# Substitutions in a nanobody against a tetratricopeptide repeat protein

The target is a tetratricopeptide repeat protein from Anaerolineae, possibly one domain of it.

Target sequence: MITEAMLGPDHPHTATSLNKLAILCYYESDYKSAAELMRRALSIYEAVLGADHPDSRSSRESLRVIVAKLEAGTADS

Starting nanobody, numbered sequentially along the chain: EVQLVESGGGLVQAGGSLRLFCAASGFTVSDYDMAWLRQAPGKRREWVALIGYDGTIYYADSVKDRFTISRDNAKNTVSLQMNSLKPEDTAIYFCARLTGLSFDLWGQGTQVTVSS

The predicted pose of the binder on its target:
Amino acid sequence: MITEAMLGPDHPHTATSLNKLAILCYYESDYKSAAELMRRALSIYEAVLGADHPDSRSSRESLRVIVAKLEAGTADS
Amino acid sequence: EVQLVESGGGLVQAGGSLRLFCAASGFTVSDYDMAWLRQAPGKRREWVALIGYDGTIYYADSVKDRFTISRDNAKNTVSLQMNSLKPEDTAIYFCARLTGLSFDLWGQGTQVTVSS
Repeated sequence: MITEAMLGPDHPHTATSLNKLAILCYYESDYKSAAELMRRALSIYEAVLGADHPDSRSSRESLRVIVAKLEAGTADS
Repeated sequence: EVQLVESGGGLVQAGGSLRLFCAASGFTVSDYDMAWLRQAPGKRREWVALIGYDGTIYYADSVKDRFTISRDNAKNTVSLQMNSLKPEDTAIYFCARLTGLSFDLWGQGTQVTVSS
């Protein structure tokens, strides 16, 4: 399992790292972990870069897709 | 046209080492997030290691401290150094390019077999 312990201090690289880890969790179908990591990445991106920055927008769209998968999996179960 | 070709797989004894290579054509590997994944018989494909376009590196817990991903921008290749190999590392290893939320380009894979 990928955890926060693999990441450094709060930094723009930390948001990028959280984003990549979220994508890797998404690939493993661990949608809950993916959503948690992507939410945190998005929060940092928005705080540091602003809500309209391309990285913030991309992270927000990724989160929407991840949450959709999480909800679909719950409905199937 | 864009392509990934893996090489370097083979049979190795447990505890041994092996180095995989992934040659890319049609695009520059340093512009993308690149990854190694593997699929053992009867199991789902799992990611192993990723190197981001910015040079940051990530490993699955199962291979951390044993495997090292690297890239050679001059040769346009990505490599996976695998040390302290175990029978459970036996799998077909794939090189892949990550774009957005998905791996959009895959190699054909190279077989790694670790005997006890």

All structures and binding effects described here were computed, not measured.

## Y58L

The binder's Y58, in CDR2, hydrogen-bonded to the target's S17 and lay against S17, K20 and L21. With leucine there, predicted binding was stronger, and this mutant replaced the starting design as the reference.

Leucine kept the packing without the hydrogen bond. The pose shifted, bringing binder D54 into a salt bridge with target K20 and binder T56 against the same lysine, while binder W47 lost a hydrogen bond to target E28. A smaller side chain may have let the nanobody settle more comfortably.

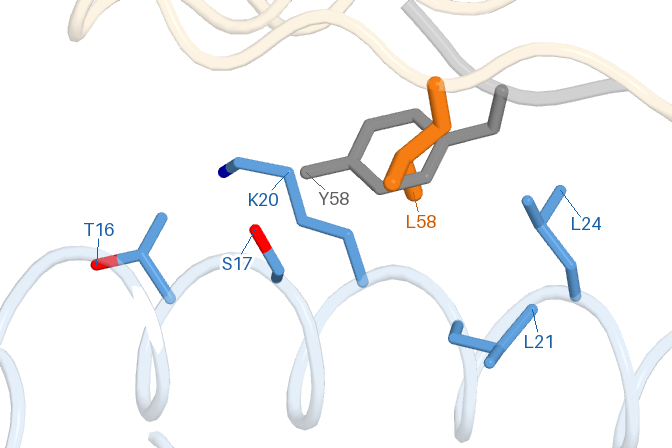
Y58L near target S17, K20 and L21, with the old side chain gray, the new one orange and target residues blue. Each close-up shows one of several predicted models, with close polar atoms joined by dashes; the text follows the consensus of the predictions, so the two can differ.

## D31R and M34I

Neither of these CDR1 residues had a steady contact with the target. The mutant scored above the reference, and both substitutions were carried forward. The new residues made no lasting contact either, so the contacts do not explain the gain.

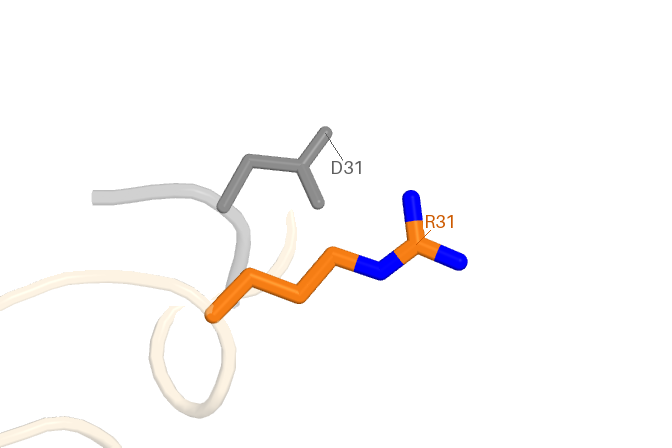
D31R, with no target residue close enough to draw.

## L50I, G52A, I57V and F103I

In CDR2, L50 rested on target L24, G52 grazed target K20, and I57 had no stable contact. F103, in CDR3, lay against target Y27. Predicted binding was far weaker, and the reference stood.

The pose moved: I50 and A52 met K20, but I50 had left L24 and I103 hardly reached Y27. Losing those hydrophobic contacts could have been costly, though no substitution was isolated.

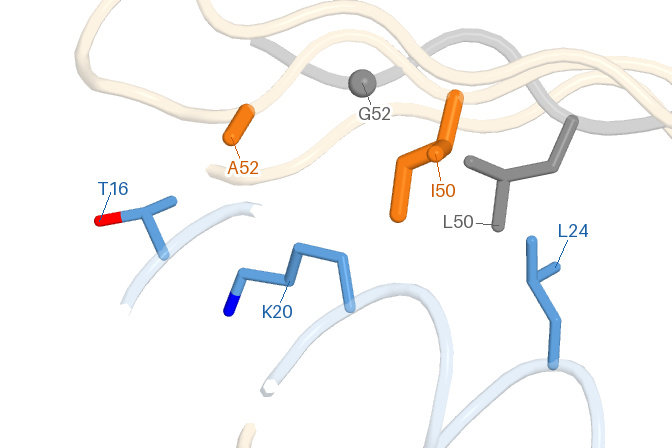
L50I and G52A beside target T16, K20 and L24.

## G52S, G55D, L98N and G100L

The binder's L98 packed against target I23. G52 and G100 only brushed target K20 and I23, respectively, and G55 had no steady partner. This mutant underperformed in silico and was dropped.

N98 barely reached I23, while S52 and L100 made only glancing contacts and D55 nothing lasting. A polar amide may be a poor replacement for leucine beside a hydrophobic residue.

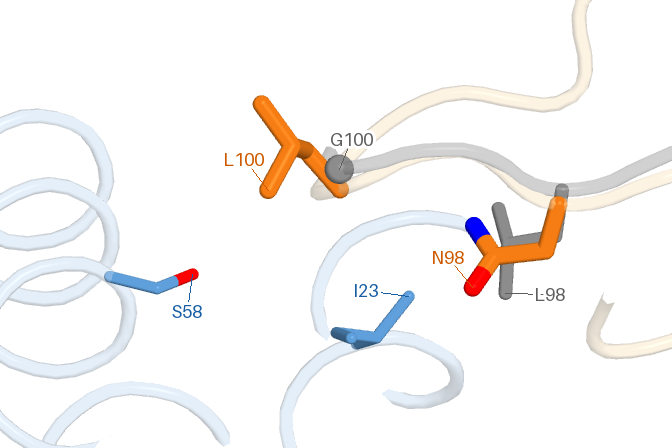
G100L and L98N near target I23 and S58.

## G52V, Y53D, T99V and S102E

G52 and Y53 in CDR2 skimmed target K20, while T99 and S102 in CDR3 had no steady contact. The mutant outperformed the reference in silico and took its place, with all four substitutions retained.

Only V52 among the new residues engaged the target, packing against K20. Binder L50 joined it as D33 and T56 lost their packing there. Lysine has a long hydrocarbon stem that valine can cover, a plausible but unisolated source of the gain.

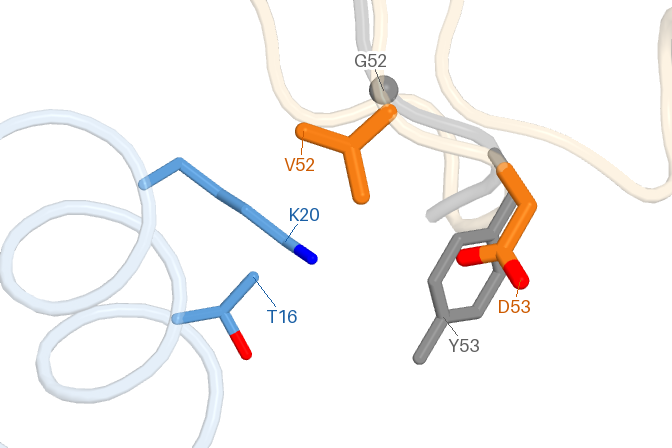
G52V and Y53D beside target T16 and K20.

## L58K, L98M, L101Y and F103G

All four binder residues packed against the target: L58 on S17, K20 and L21; L98 on I23; L101 on I23, Y26, S62, V65 and I66; and F103 on Y27. The mutant scored far below the reference and was discarded.

No reliable binding pose emerged. Disturbing so much hydrophobic packing at once probably left too little to position the nanobody.

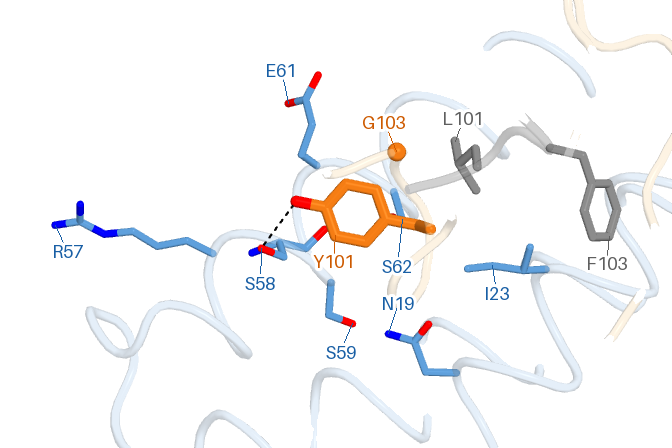
L101Y and F103G with nearby target residues including N19, I23 and S62.

## L50F and L98V

Binder L50 covered target K20 and L24, and binder L98 met target I23. Predicted binding weakened, so neither substitution was kept.

F50 retained the same partners, but V98 only grazed I23. Valine may have been too short, or phenylalanine too bulky.

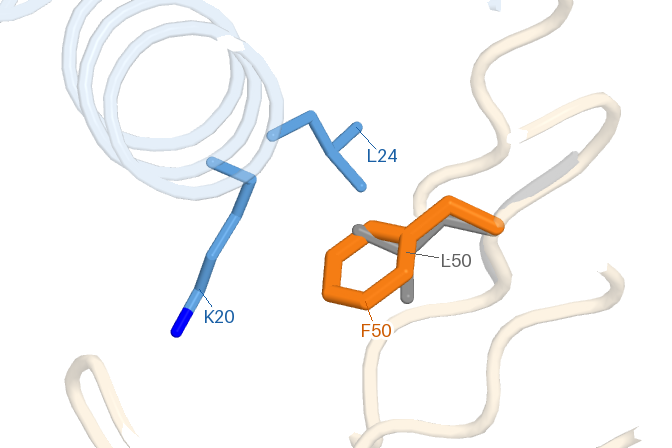
L50F beside target K20 and L24.

## L58F and G100A

The binder's L58 sat on target S17, K20 and L21, while G100 lightly touched target I23. This pair scored below the reference and was set aside.

F58 additionally reached target L24, and A100 remained peripheral. However, binder W47 lost its packing on target L21 and traded its backbone hydrogen bond to target E28 for another to that residue, while binder W106 left target Y27. As with tyrosine, a ring at 58 may have disturbed the surrounding fit.

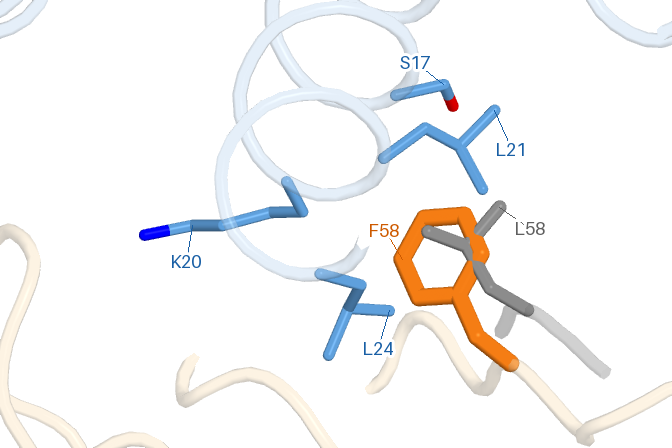
L58F among target S17, K20, L21 and L24.

## D33T

D33, in CDR1, formed a salt bridge with target K20. Replacing it with threonine made predicted binding far weaker, and aspartate stayed.

The mutant could not be confidently placed on the target. Threonine is uncharged, so the lost charge pair is the likely cause.

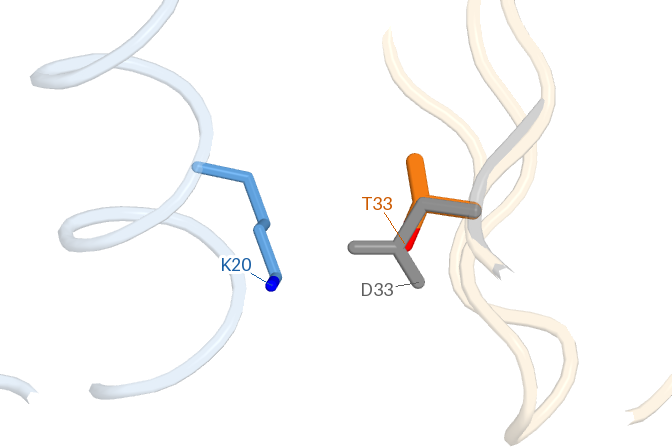
D33T near target K20, with the mutant overlaid on the reference pose.

## V29A, I34M, V52G and G100I

V29 and I34 in CDR1 had no steady contacts. Binder V52 packed on target K20, and G100 brushed target I23. In silico, the mutant underperformed, leaving the reference unchanged.

G52 scarcely touched K20 and binder L50 lost its contact there, although D33 and T56 regained theirs. I100 only skimmed the target, and A29 and M34 stayed uninvolved. This was consistent with valine helping at 52, but position 34 had also reverted.

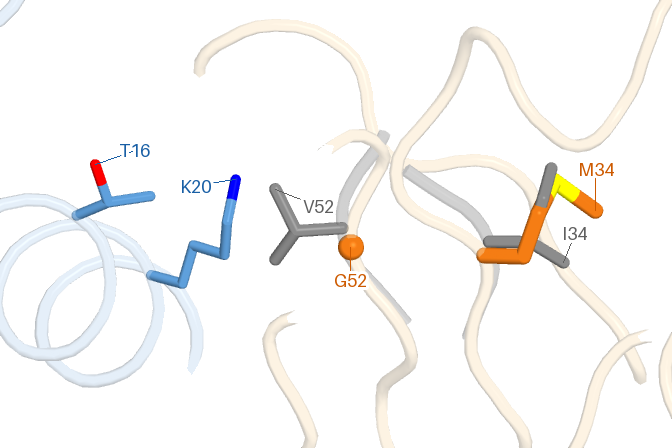
V52G and I34M, with target T16 and K20.

## D33S, T56Q, L58M and L101V

Binder D33 paired with target K20, T56 rested on target S17, and L58 covered S17, K20 and L21. L101 lay in the target patch around I23, Y26 and V65. The mutant scored far below the reference and was abandoned.

Its pose was uncertain. Removing the charge at 33 might have sufficed, judging by D33T, though the other substitutions may have contributed.

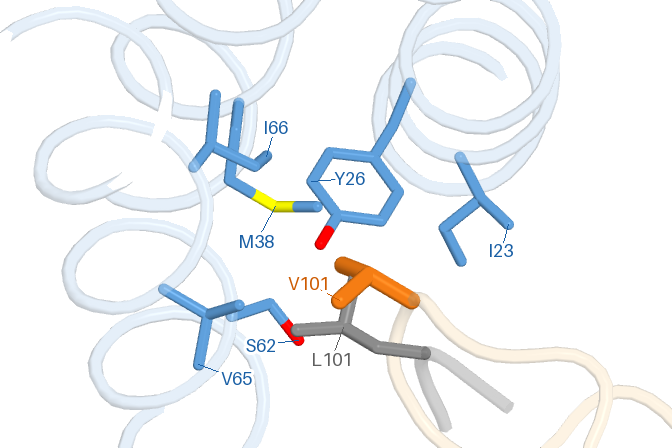
L101V with target residues including I23, Y26, S62, V65 and I66.

## L101P

L101, in CDR3, contacted target I23, Y26, S62, V65 and I66. With proline, predicted binding was much weaker, so leucine was retained.

P101 packed only against Y26. Proline's ring folds back onto the backbone, so it probably could not fill the patch, and it may also have distorted the loop.

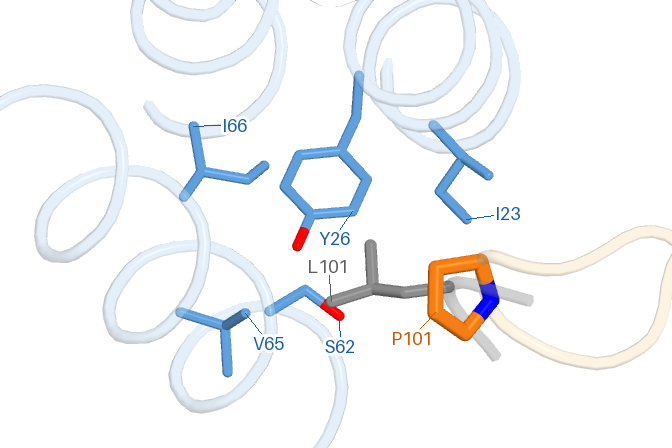
L101P beside target I23, Y26, S62, V65 and I66.

## D33E

This substitution lengthened the binder aspartate that formed a salt bridge with target K20. The mutant scored below the reference and was not adopted.

E33 kept the bridge and also packed against the lysine, so the contacts alone do not explain the decline. The longer, more flexible acid may have fitted less neatly.

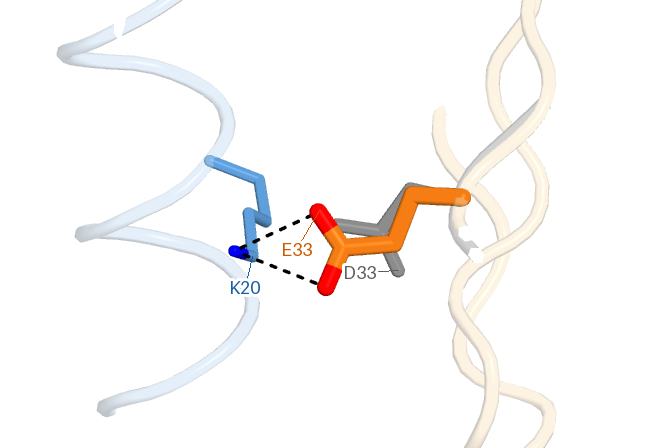
D33E beside target K20.

## R31D, V52G, D53Y and L58Y

These substitutions restored starting residues. Binder R31 and D53 lacked steady contacts, V52 met target K20, and L58 packed on target S17, K20 and L21. The mutant underperformed by a wide margin in silico, and the reference held.

G52 lost K20, D31 and Y53 made no stable contacts, and Y58 kept leucine's partners. Binder W47 left target L21 and switched its hydrogen bonding to target E28, just as with F58. Undoing parts of several earlier gains probably compounded the loss.

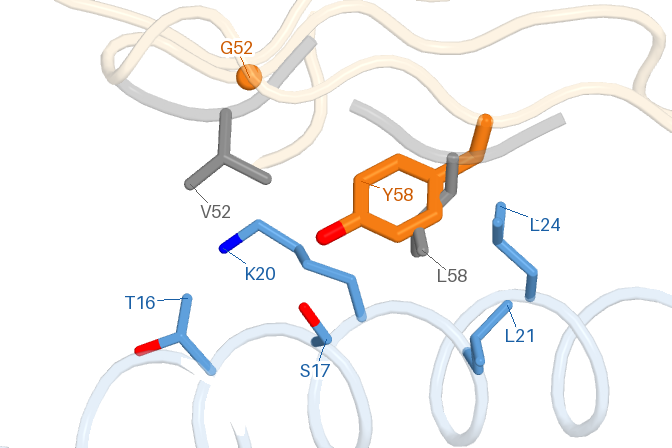
L58Y and V52G near target S17, K20, L21 and L24.

## L50Q, D54L, L58W and L98Y

Binder L50 and L58 together covered target S17, K20, L21 and L24. D54 grazed target H13 and T16, and L98 packed on target I23. Predicted binding was far weaker, and nothing was carried forward.

No dependable pose was found. Swapping well-placed leucines for a polar residue and large aromatics may have spoiled the fit.

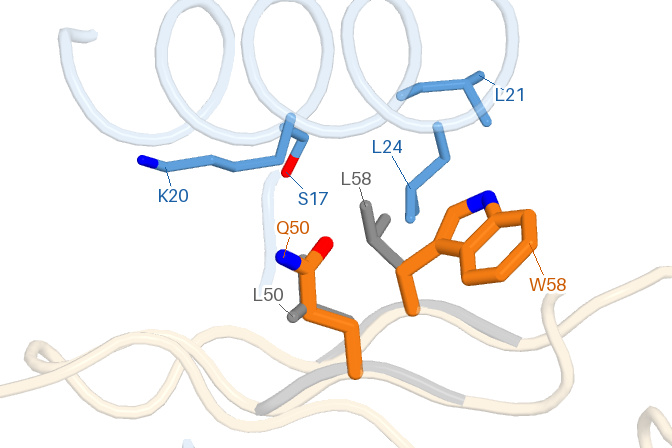
L58W and L50Q overlaid on the reference pose, near target S17, K20, L21 and L24.

## V52Y and L101Y

The binder's V52 lay against target K20, and L101 occupied the target patch around I23, Y26 and V65. The pair scored well below the reference and was dropped.

As with the earlier mutant containing L101Y, the pose was unresolved. Tyrosine may be too large there, but it was never tested alone.

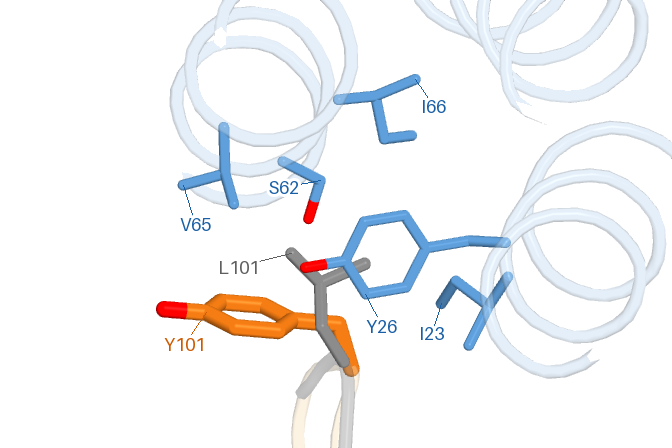
L101Y overlaid on the reference pose, beside target I23, Y26, S62, V65 and I66.

## T56Q and F103R

Binder T56 packed against target S17, and F103 against target Y27. Predicted binding became much weaker, so both original residues stayed.

Q56 gained a hydrogen bond to S17, but R103 hardly touched Y27. Binder L37 and W106 also lost Y27, and L98 lost target I23. This suggested that phenylalanine held together a hydrophobic cluster worth more than the new bond.

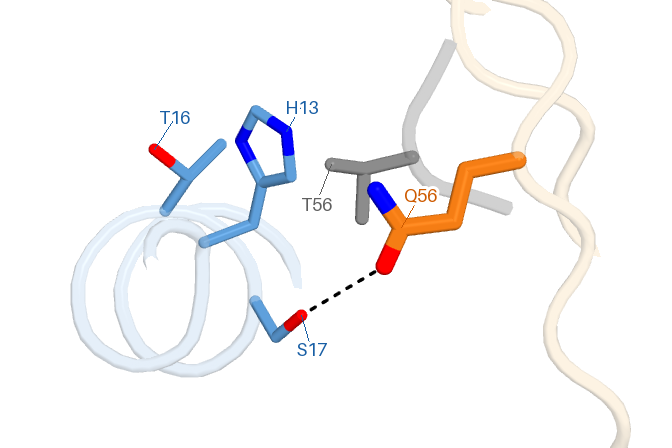
T56Q near target H13, T16 and S17.

## D33G

Glycine removed the binder side chain that paired with target K20. The mutant scored far below the reference and was not kept.

No confident placement emerged. Like threonine and serine, glycine offered no charge, which again pointed to the salt bridge as an anchor.

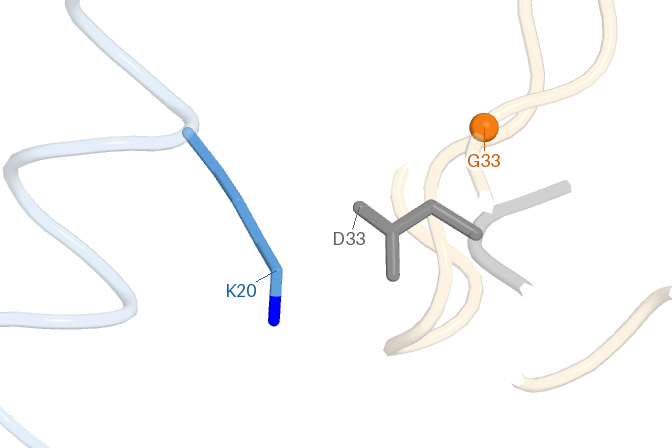
D33G near target K20.

## What this target wants from a binder

The best design carried D31R, M34I, G52V, Y53D, Y58L, T99V and S102E. Its predicted binding was far stronger than the starting design's, with a confidently modelled interface.

Final sequence: EVQLVESGGGLVQAGGSLRLFCAASGFTVSRYDIAWLRQAPGKRREWVALIVDDGTILYADSVKDRFTISRDNAKNTVSLQMNSLKPEDTAIYFCARLVGLEFDLWGQGTQVTVSS

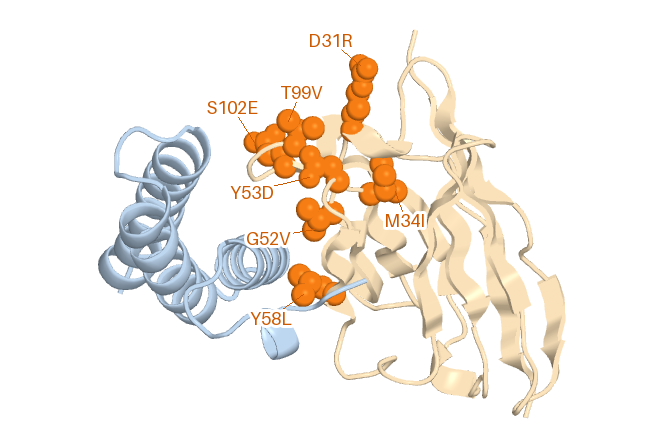
The final complex, with the target pale blue, the binder pale orange and side chains that differ from the start as orange spheres.

The predictions favored an acid at binder position 33 to pair with target K20, preferably aspartate. Around it, they favored compact hydrophobic residues: L50, V52 and L58 covered the lysine and nearby target S17, L21 and L24.

In CDR3, they favored L101 reaching target I23, Y26, S62, V65 and I66, with L98 against I23 and F103 against Y27, although 98 and 103 were only changed in combination. The binder's framework also took part, untested by substitution: L37 and W106 met Y27, and W47 lay across target L21, L24 and E28.

The predictions argued against neutral residues at 33, aromatic rings at 58 and proline at 101, and, less directly, against giving up the phenylalanine at 103. Extra contacts were not enough in themselves, since mutants that added one while disturbing the established packing repeatedly scored lower.